A leucine on one helix of DNA protection during starvation protein 2, a bacterial target, is where all three binding loops of the starting nanobody converge. Structures and outcomes here are computed, not measured: each effect rests on a model's assessment of the predicted interface.

Target: MKIDIGITDKQRKKVADGLSHFMADAYTLYMKTHNYHWNVTGPMFNSLHLMFEGQYNEQWIALDAIAERIRSLGFKAPGTYAQLAKLTSIAEDAEGMTPEAKEMIKQLVLGNEAVCRSARKVLKAADEAGDEPTADLLTQRLVIHEKNAWMLRSLLD

Starting nanobody: QVQLVESGGGSVQAGGSLRLSCAASGYTSGILATAWFRQAPGKGDERVAVIYPFGGVTNYADSVKGRFTISQDNAKNTVYLQMNSLKPEDTALYYCASLSMGEDGSLDLNWGQGTQVTVSS

Computed backbone of the complex, before any changes:
């Protein structure tokens, strides 16, 4: 049964393609944040362990919302390591290299900012399509990721 | 800094309910997370529940899932732990901790004094 929600097939495809790139960036940030929660050491361990826990749990819940929006627009969501790796703009850490706590914080600032930039690219397509539900989702993500970037950056001063 | 005061502890029979409060004062605008911990006699500390005010994320220890609920009232700077279907093994000193970011960008954990919960059979 065809989707008939007042947005054309071409518009839905453009938004869904953008959301797929955004989801890959969000998923990569989630993996980095979770990895750092496991592996952080040093005098700030207790505080960072808890902070990273809050962030990766929130990001994990958000991935479902992003993927289901792609599905609601009528397209498959990317869900394999290979698909996500091809789509993401965020670099993973080198194999076997675990950064020190300060570098973890820097990498998460960069990751949150990359997700923000990716969200803004999709927001343009959503606005052009009149896709208010996608624009609302992306706006909510921007608030969260910009706050996370600010808090993480404050730890580096 | 942030000061935490727990209340609501006491004695209750198994199957009963209690509601604990963790009231925060001082520089509360920087609170990023609040958690409830418990220390039972002869055991180490266990994190029972955590709430992150931004984003609404909660997590629970397996031992209390479905029985305990953490919630918050941001207007009162208070976090609650609703404990239902209490068991004798829930007997412990319950205390809260708050992760906060100071005006200077420091990231601190602050601990309360605790409130005793005793569950009798």
């Amino acid at each position: 049964m065809k989707i008939d929600i007042g947005i054309t097939d071409k518009q839905r495809k453009k938004v869904a393609d953008g959301l797929s790139h955004f989801m890959a960036d969000a998923y990569t940030l989630y993996m980095k944040t979770h990895n750092y929660h496991w592996n952080v050491t040093g005098p700030m361990f207790n505080s960072l362990h808890l902070m990273f826990e809050g962030q990766y749990n929130e990001q994990w819940i958000a991935l479902d919302a992003i993927a289901e929006r792609i599905r609601s627009l009528g397209f498959k969501a990317p869900g394999t390591y290979a698909q996500l790796a091809k789509l993401t703009s965020i670099a993973e850490d080198a194999e076997g290299m675990t950064p020190e706590a300060k570098e973890m914080i820097k990498q998460l600032v960069l990751g949150n900012e990359a997700v923000c930039r990716s969200a803004r690219k999709v927001l343009k397509a959503a606005d052009e399509a009149g896709d208010e539900p996608t624009a609302d989702l992306l706006t909510q993500r921007l608030v969260i990721h910009e706050k996370n970037a600010w808090m993480l950056r404050s730890l580096l001063d | 800094q942030v000061q935490l005061v727990e209340s609501g502890g006491g004695s209750v029979q198994a199957g009963g309910s209690l509601r604990l409060s963790c009231a925060a004062s001082g520089y509360t605008s920087g609170i990023l997370a609040t958690a409830w911990f418990r220390q039972a006699p002869g055991k180490g500390d266990e994190r029972v529940a955590v709430i992150y005010p931004f984003g609404g994320v909660t997590n629970y220890a397996d031992s209390v899932k479905g029985r305990f609920t953490i919630s918050q009232d941001n207007a009162k700077n208070t976090v609650y732990l609703q404990m239902n279907s209490l068991k004798p093994e829930d007997t412990a000193l319950y205390y809260c901790a708050s992760l906060s970011m100071g005006e200077d960008g420091s990231l601190d954990l602050n601990w309360g004094q605790g409130t005793q919960v005793t569950v009798s059979s």

Numbering is sequential along each chain, not by antibody convention. The target's Leu50 meets the binder's Ala33, Tyr52 and Leu99, while target Glu53 forms a salt bridge with framework Arg47. Every edit is in the binder, and each mutant is compared with the parent sequence, the best design so far.

## F54W

Phe54, in CDR2, rests against target Val143, Ile144 and Lys147. For this mutant, we'd expect weaker binding than the parent's. It cannot be placed reliably, perhaps because the indole is too bulky.

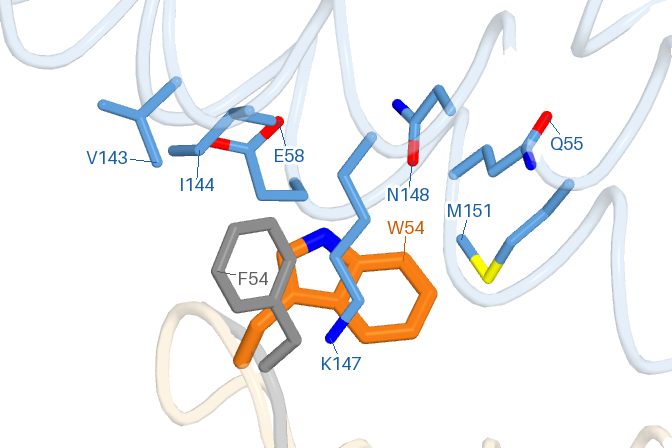
F54W near target Val143, Ile144 and Lys147, with the old side chain gray, the new one orange and target residues blue. Dashes in these pictures mark polar contacts in a single prediction; the description keeps to bonds found in a majority of the models.

## L99Y

Leu99, in CDR3, lies against target Ser47, Leu50 and Met51. Predicted affinity declines. The binding geometry is uncertain, but a long phenol may fit this largely nonpolar patch poorly.

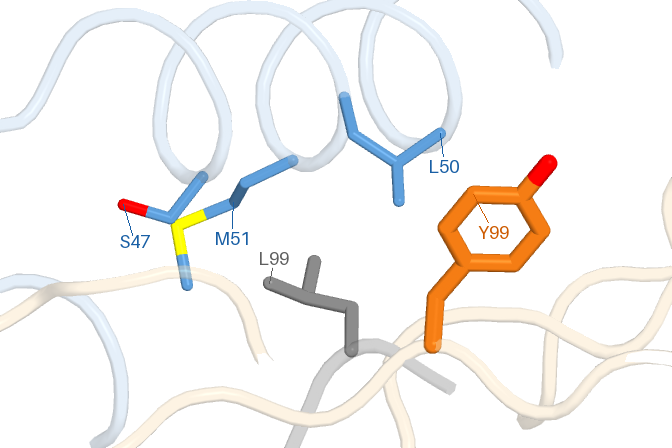
L99Y beside target Ser47, Leu50 and Met51.

## L107R

Leu107, also in CDR3, touches target Met44, Ser47 and Leu155. The mutant is a weaker predicted binder than its parent. No dependable arrangement emerges; arginine plausibly brings an unpaired charge to a greasy surface.

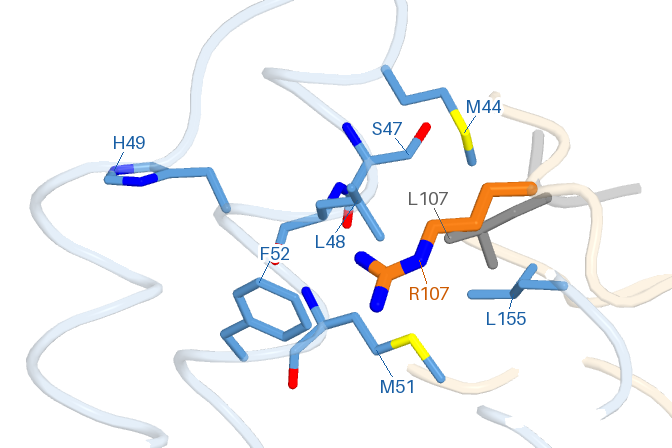
L107R, overlaid on the parent's pose, near target Met44, Ser47 and Leu155.

## Y52M

Tyr52, in CDR2, covers target Leu50, Glu53 and Gly54, hydrogen bonding to the leucine and glycine backbones. We'd expect Y52M to weaken binding. Its contacts are unresolved, but methionine lacks both a flat ring and a hydrogen bond donor, which may matter here.

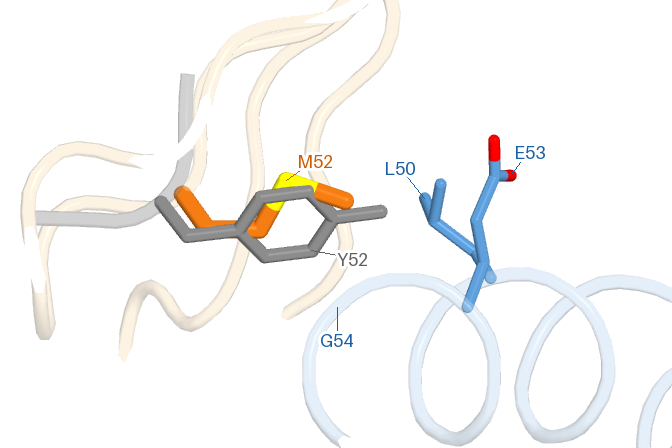
Y52M beside target Leu50, Glu53 and Gly54.

## M101F

Met101, in CDR3, contacts target Met151 and Leu155. Computed affinity improves, and this mutant becomes the parent sequence. Phe101 meets Trp150, Met151 and Ser154, where a rigid ring probably fits better than a flexible chain. Elsewhere, binder Phe54 trades target Lys147 for Glu58, Val57 trades Glu58 for Ile61, and Leu107 leaves Met44.

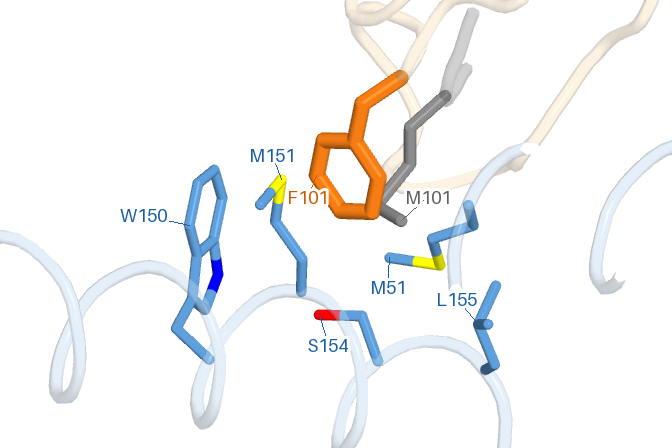
M101F among target Trp150, Met151, Ser154 and Leu155.

## L109G

Leu109, in CDR3, leans on target Asn46. Set against its parent, L109G is predicted to be a far weaker binder. The model finds no convincing placement. Glycine removes the side chain and frees the backbone, and either change could unsettle the loop.

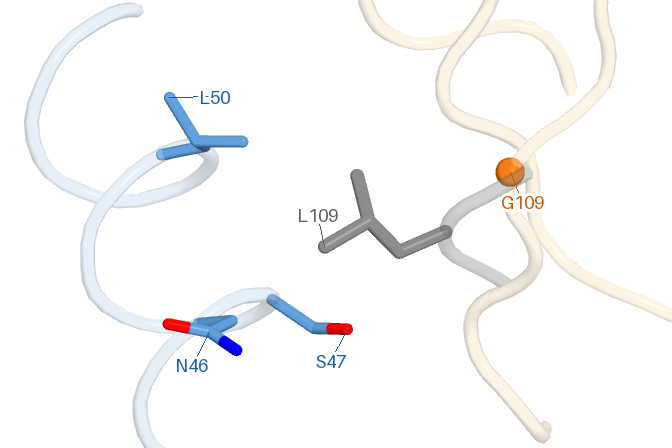
L109G near target Asn46, Ser47 and Leu50.

## Y52W

In the current parent, Tyr52 hydrogen bonds to target Glu53 and lies over Glu53 and Gly54. We'd expect stronger binding from Y52W, which is carried forward. Trp52 also covers Leu50 and hydrogen bonds to its backbone. Glycine leaves the helix surface open, probably suiting a broad indole. Binder Phe54 and Val57 revert to target Lys147 and Glu58, respectively, while Leu107 loses Met51.

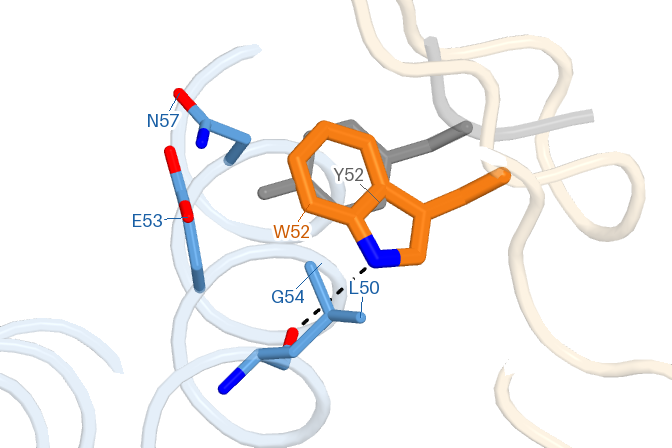
Y52W over target Leu50, Glu53 and Gly54.

## F54I+N59S+L107S

Phe54 touches target Ile144 and Lys147, Asn59 in CDR2 hydrogen bonds to Glu53, and Leu107 meets Ser47 and Leu155. Predicted affinity declines sharply. The complex is poorly defined; the shorter serines might forfeit polar and nonpolar contacts, but no single edit can be blamed.

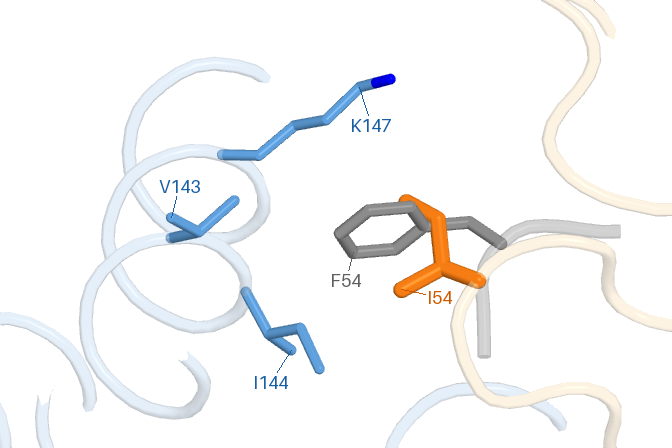
F54I beside target Val143, Ile144 and Lys147.

## G55R+V57Q+L107F

In CDR2, Gly55 grazes target Glu58 and Val57 contacts Asn57 and Glu58; Leu107 still meets Ser47 and Leu155. This mutant is a much weaker modelled binder than its parent. Its placement is unreliable, and with every side chain enlarged, crowding is one possible cause.

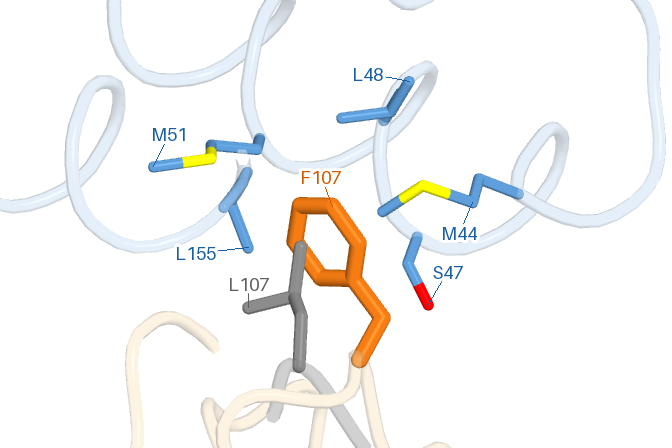
L107F, overlaid on the parent's pose, near target Ser47, Met51 and Leu155.

## F54D+S100V+L109M

Phe54 lies against target Ile144 and Lys147. In CDR3, Ser100 has no consistent partner, and Leu109 only brushes Asn46, Ser47 and Leu50. We'd expect stronger binding, and this mutant becomes the parent.

Asp54 forms a salt bridge with Lys147, Met109 settles against Asn46 and Leu50, and Val100 makes no steady target contact. Binder Leu107 gains Met51 and a backbone hydrogen bond to Ser47, while Val57 loses Glu58. Charge pairing and methionine's reach may both help, though neither is tested alone.

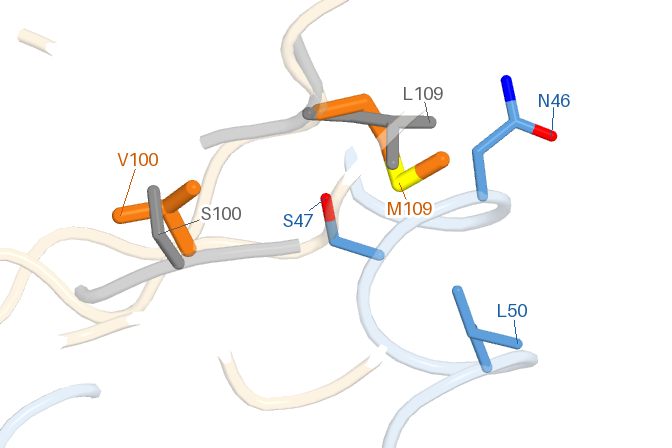
L109M and S100V, with target Asn46, Ser47 and Leu50.

## D54E+F101Y

Asp54 pairs with target Lys147, and Phe101 contacts Trp150, Met151 and Ser154. Computed affinity drops steeply. No trustworthy structure shows why, though glutamate's extra length or tyrosine's hydroxyl could disturb a close fit.

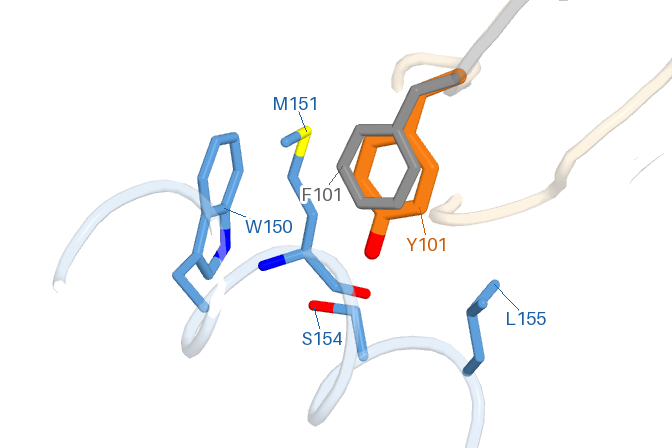
F101Y, overlaid on the parent's pose, beside target Trp150, Met151 and Ser154.

## A33S+V50I+D108A

Ala33, in CDR1, touches target Leu50. Val50 in CDR2 skims that same leucine, and Asp108 in CDR3 skims Ser47. The mutant is predicted to be a far weaker binder than its parent. Its interface is unresolved; added polarity or bulk beside Leu50 may be costly, as may losing the aspartate.

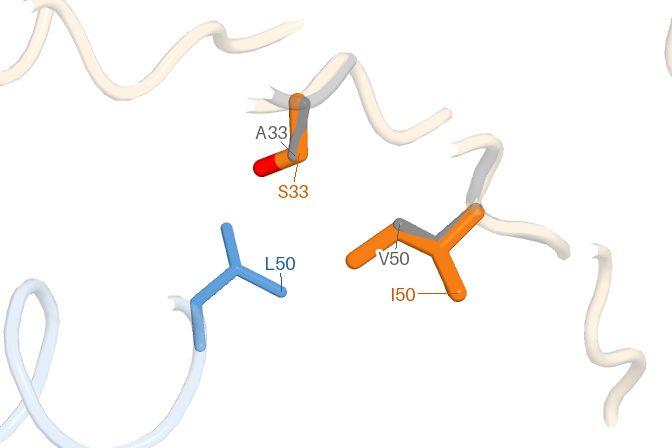
A33S and V50I, overlaid on the parent's pose, around target Leu50.

## L32I+F101L+G105P

Leu32, in CDR1, meets target Met151, and Phe101 meets Trp150, Met151 and Ser154. Gly105, in CDR3, lightly touches Ser154 and Leu155. We'd expect much weaker binding. The model offers no firm geometry. Altered packing around Met151 or a proline-constrained loop could be responsible.

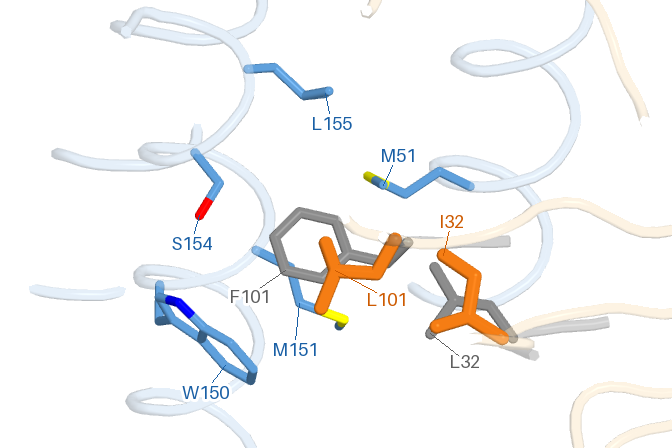
F101L and L32I near target Trp150, Met151 and Ser154.

## W52Y+F101Y

Trp52 covers target Leu50, Glu53 and Gly54, while Phe101 adjoins Trp150, Met151 and Ser154. Predicted affinity falls markedly.

Tyr52 keeps the hydrogen bond to Leu50's backbone and adds one to Glu53, but no longer packs against Leu50. Tyr101 keeps its neighbors and hydrogen bonds to Ser154, while binder Leu107 loses its backbone bond to Ser47. The new hydrogen bonds apparently fail to compensate, perhaps because burying hydroxyls means stripping away water.

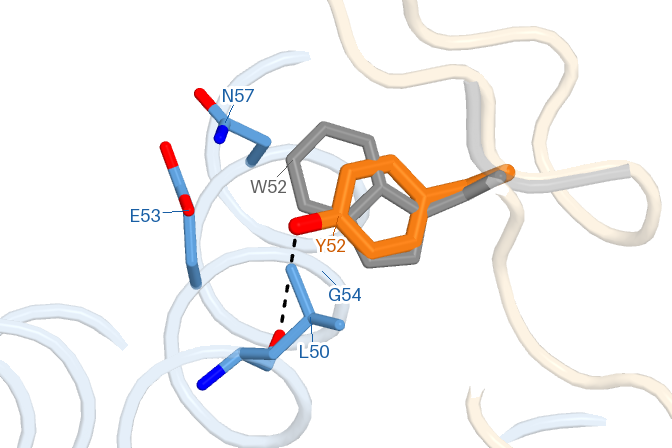
W52Y over target Leu50, Glu53 and Gly54.

## L99Y+F101L+S106T

Leu99 contacts target Ser47, Leu50 and Met51, and Phe101 contacts Trp150, Met151 and Ser154. Ser106, in CDR3, grazes Leu155. Against its parent, this mutant is a far weaker predicted binder. Its contacts cannot be assigned with confidence. L99Y was unfavorable alone and may contribute again.

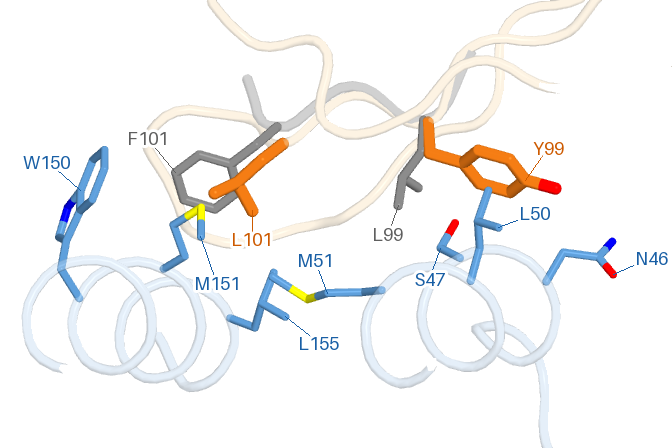
L99Y and F101L, overlaid on the parent's pose, near target Leu50, Met51, Trp150 and Met151.

## G55T+V57I

Gly55 now has no lasting target contact, and Val57 touches target Asn57. We'd expect stronger binding than the parent's, and both edits are kept. Thr55 rests against Glu58, while Ile57 spans Asn57, Glu58 and Ile61. Together, these modest enlargements probably extend coverage along the helix.

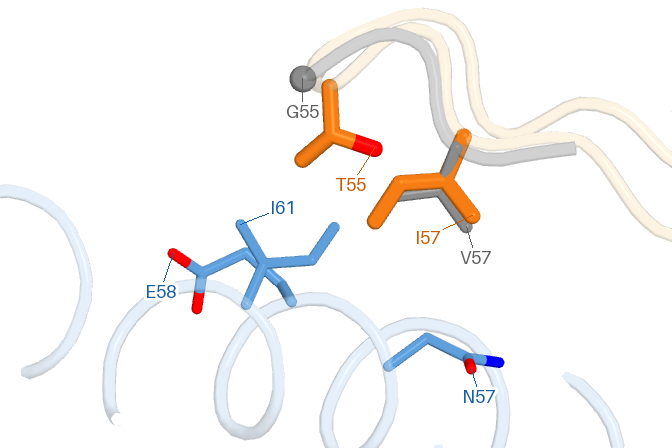
V57I and G55T beside target Asn57, Glu58 and Ile61.

## What the target asks of a binder

The best design carries Y52W+F54D+G55T+V57I+S100V+M101F+L109M. Its interface is modelled with confidence, and its predicted binding is far stronger than the starting nanobody's.

Final sequence: QVQLVESGGGSVQAGGSLRLSCAASGYTSGILATAWFRQAPGKGDERVAVIWPDTGITNYADSVKGRFTISQDNAKNTVYLQMNSLKPEDTALYYCASLVFGEDGSLDMNWGQGTQVTVSS

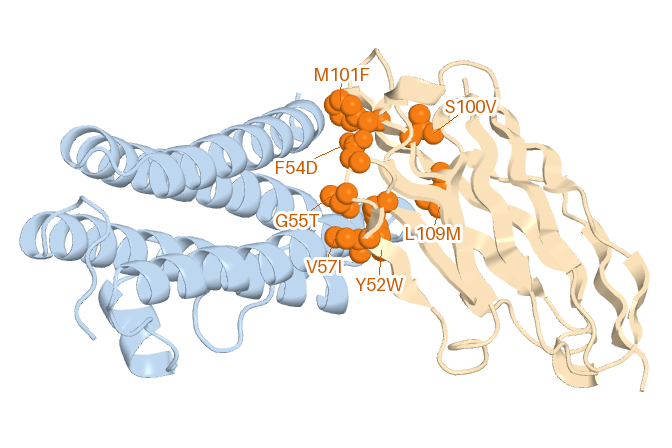
The final complex, with the target pale blue, the binder pale orange and side chains that differ from the start as orange spheres.

The predictions favor two well-fitted aromatics, each supported by a single-edit mutant: Trp52 over target Leu50, Glu53 and Gly54, and Phe101 against target Trp150, Met151 and Ser154. Around them, binder Leu32, Ala33, Leu99, Leu107 and Met109 supply nonpolar contacts to the target's Leu50, Met51, Met151 and Leu155.

Polar partners complete the modelled interface: binder Arg47 and Asn59 for target Glu53, and Asp54 for Lys147. Compact Thr55 and Ile57 cover the helix around target Glu58. Support for positions 54, 55, 57 and Met109 comes from combined edits, so their individual value is less certain.

The predictions argue against methionine at binder position 52, tryptophan at 54, tyrosine at 99, arginine at 107 and glycine at 109. Tyrosine or leucine at 101 also looks unpromising, although each appears only alongside other edits.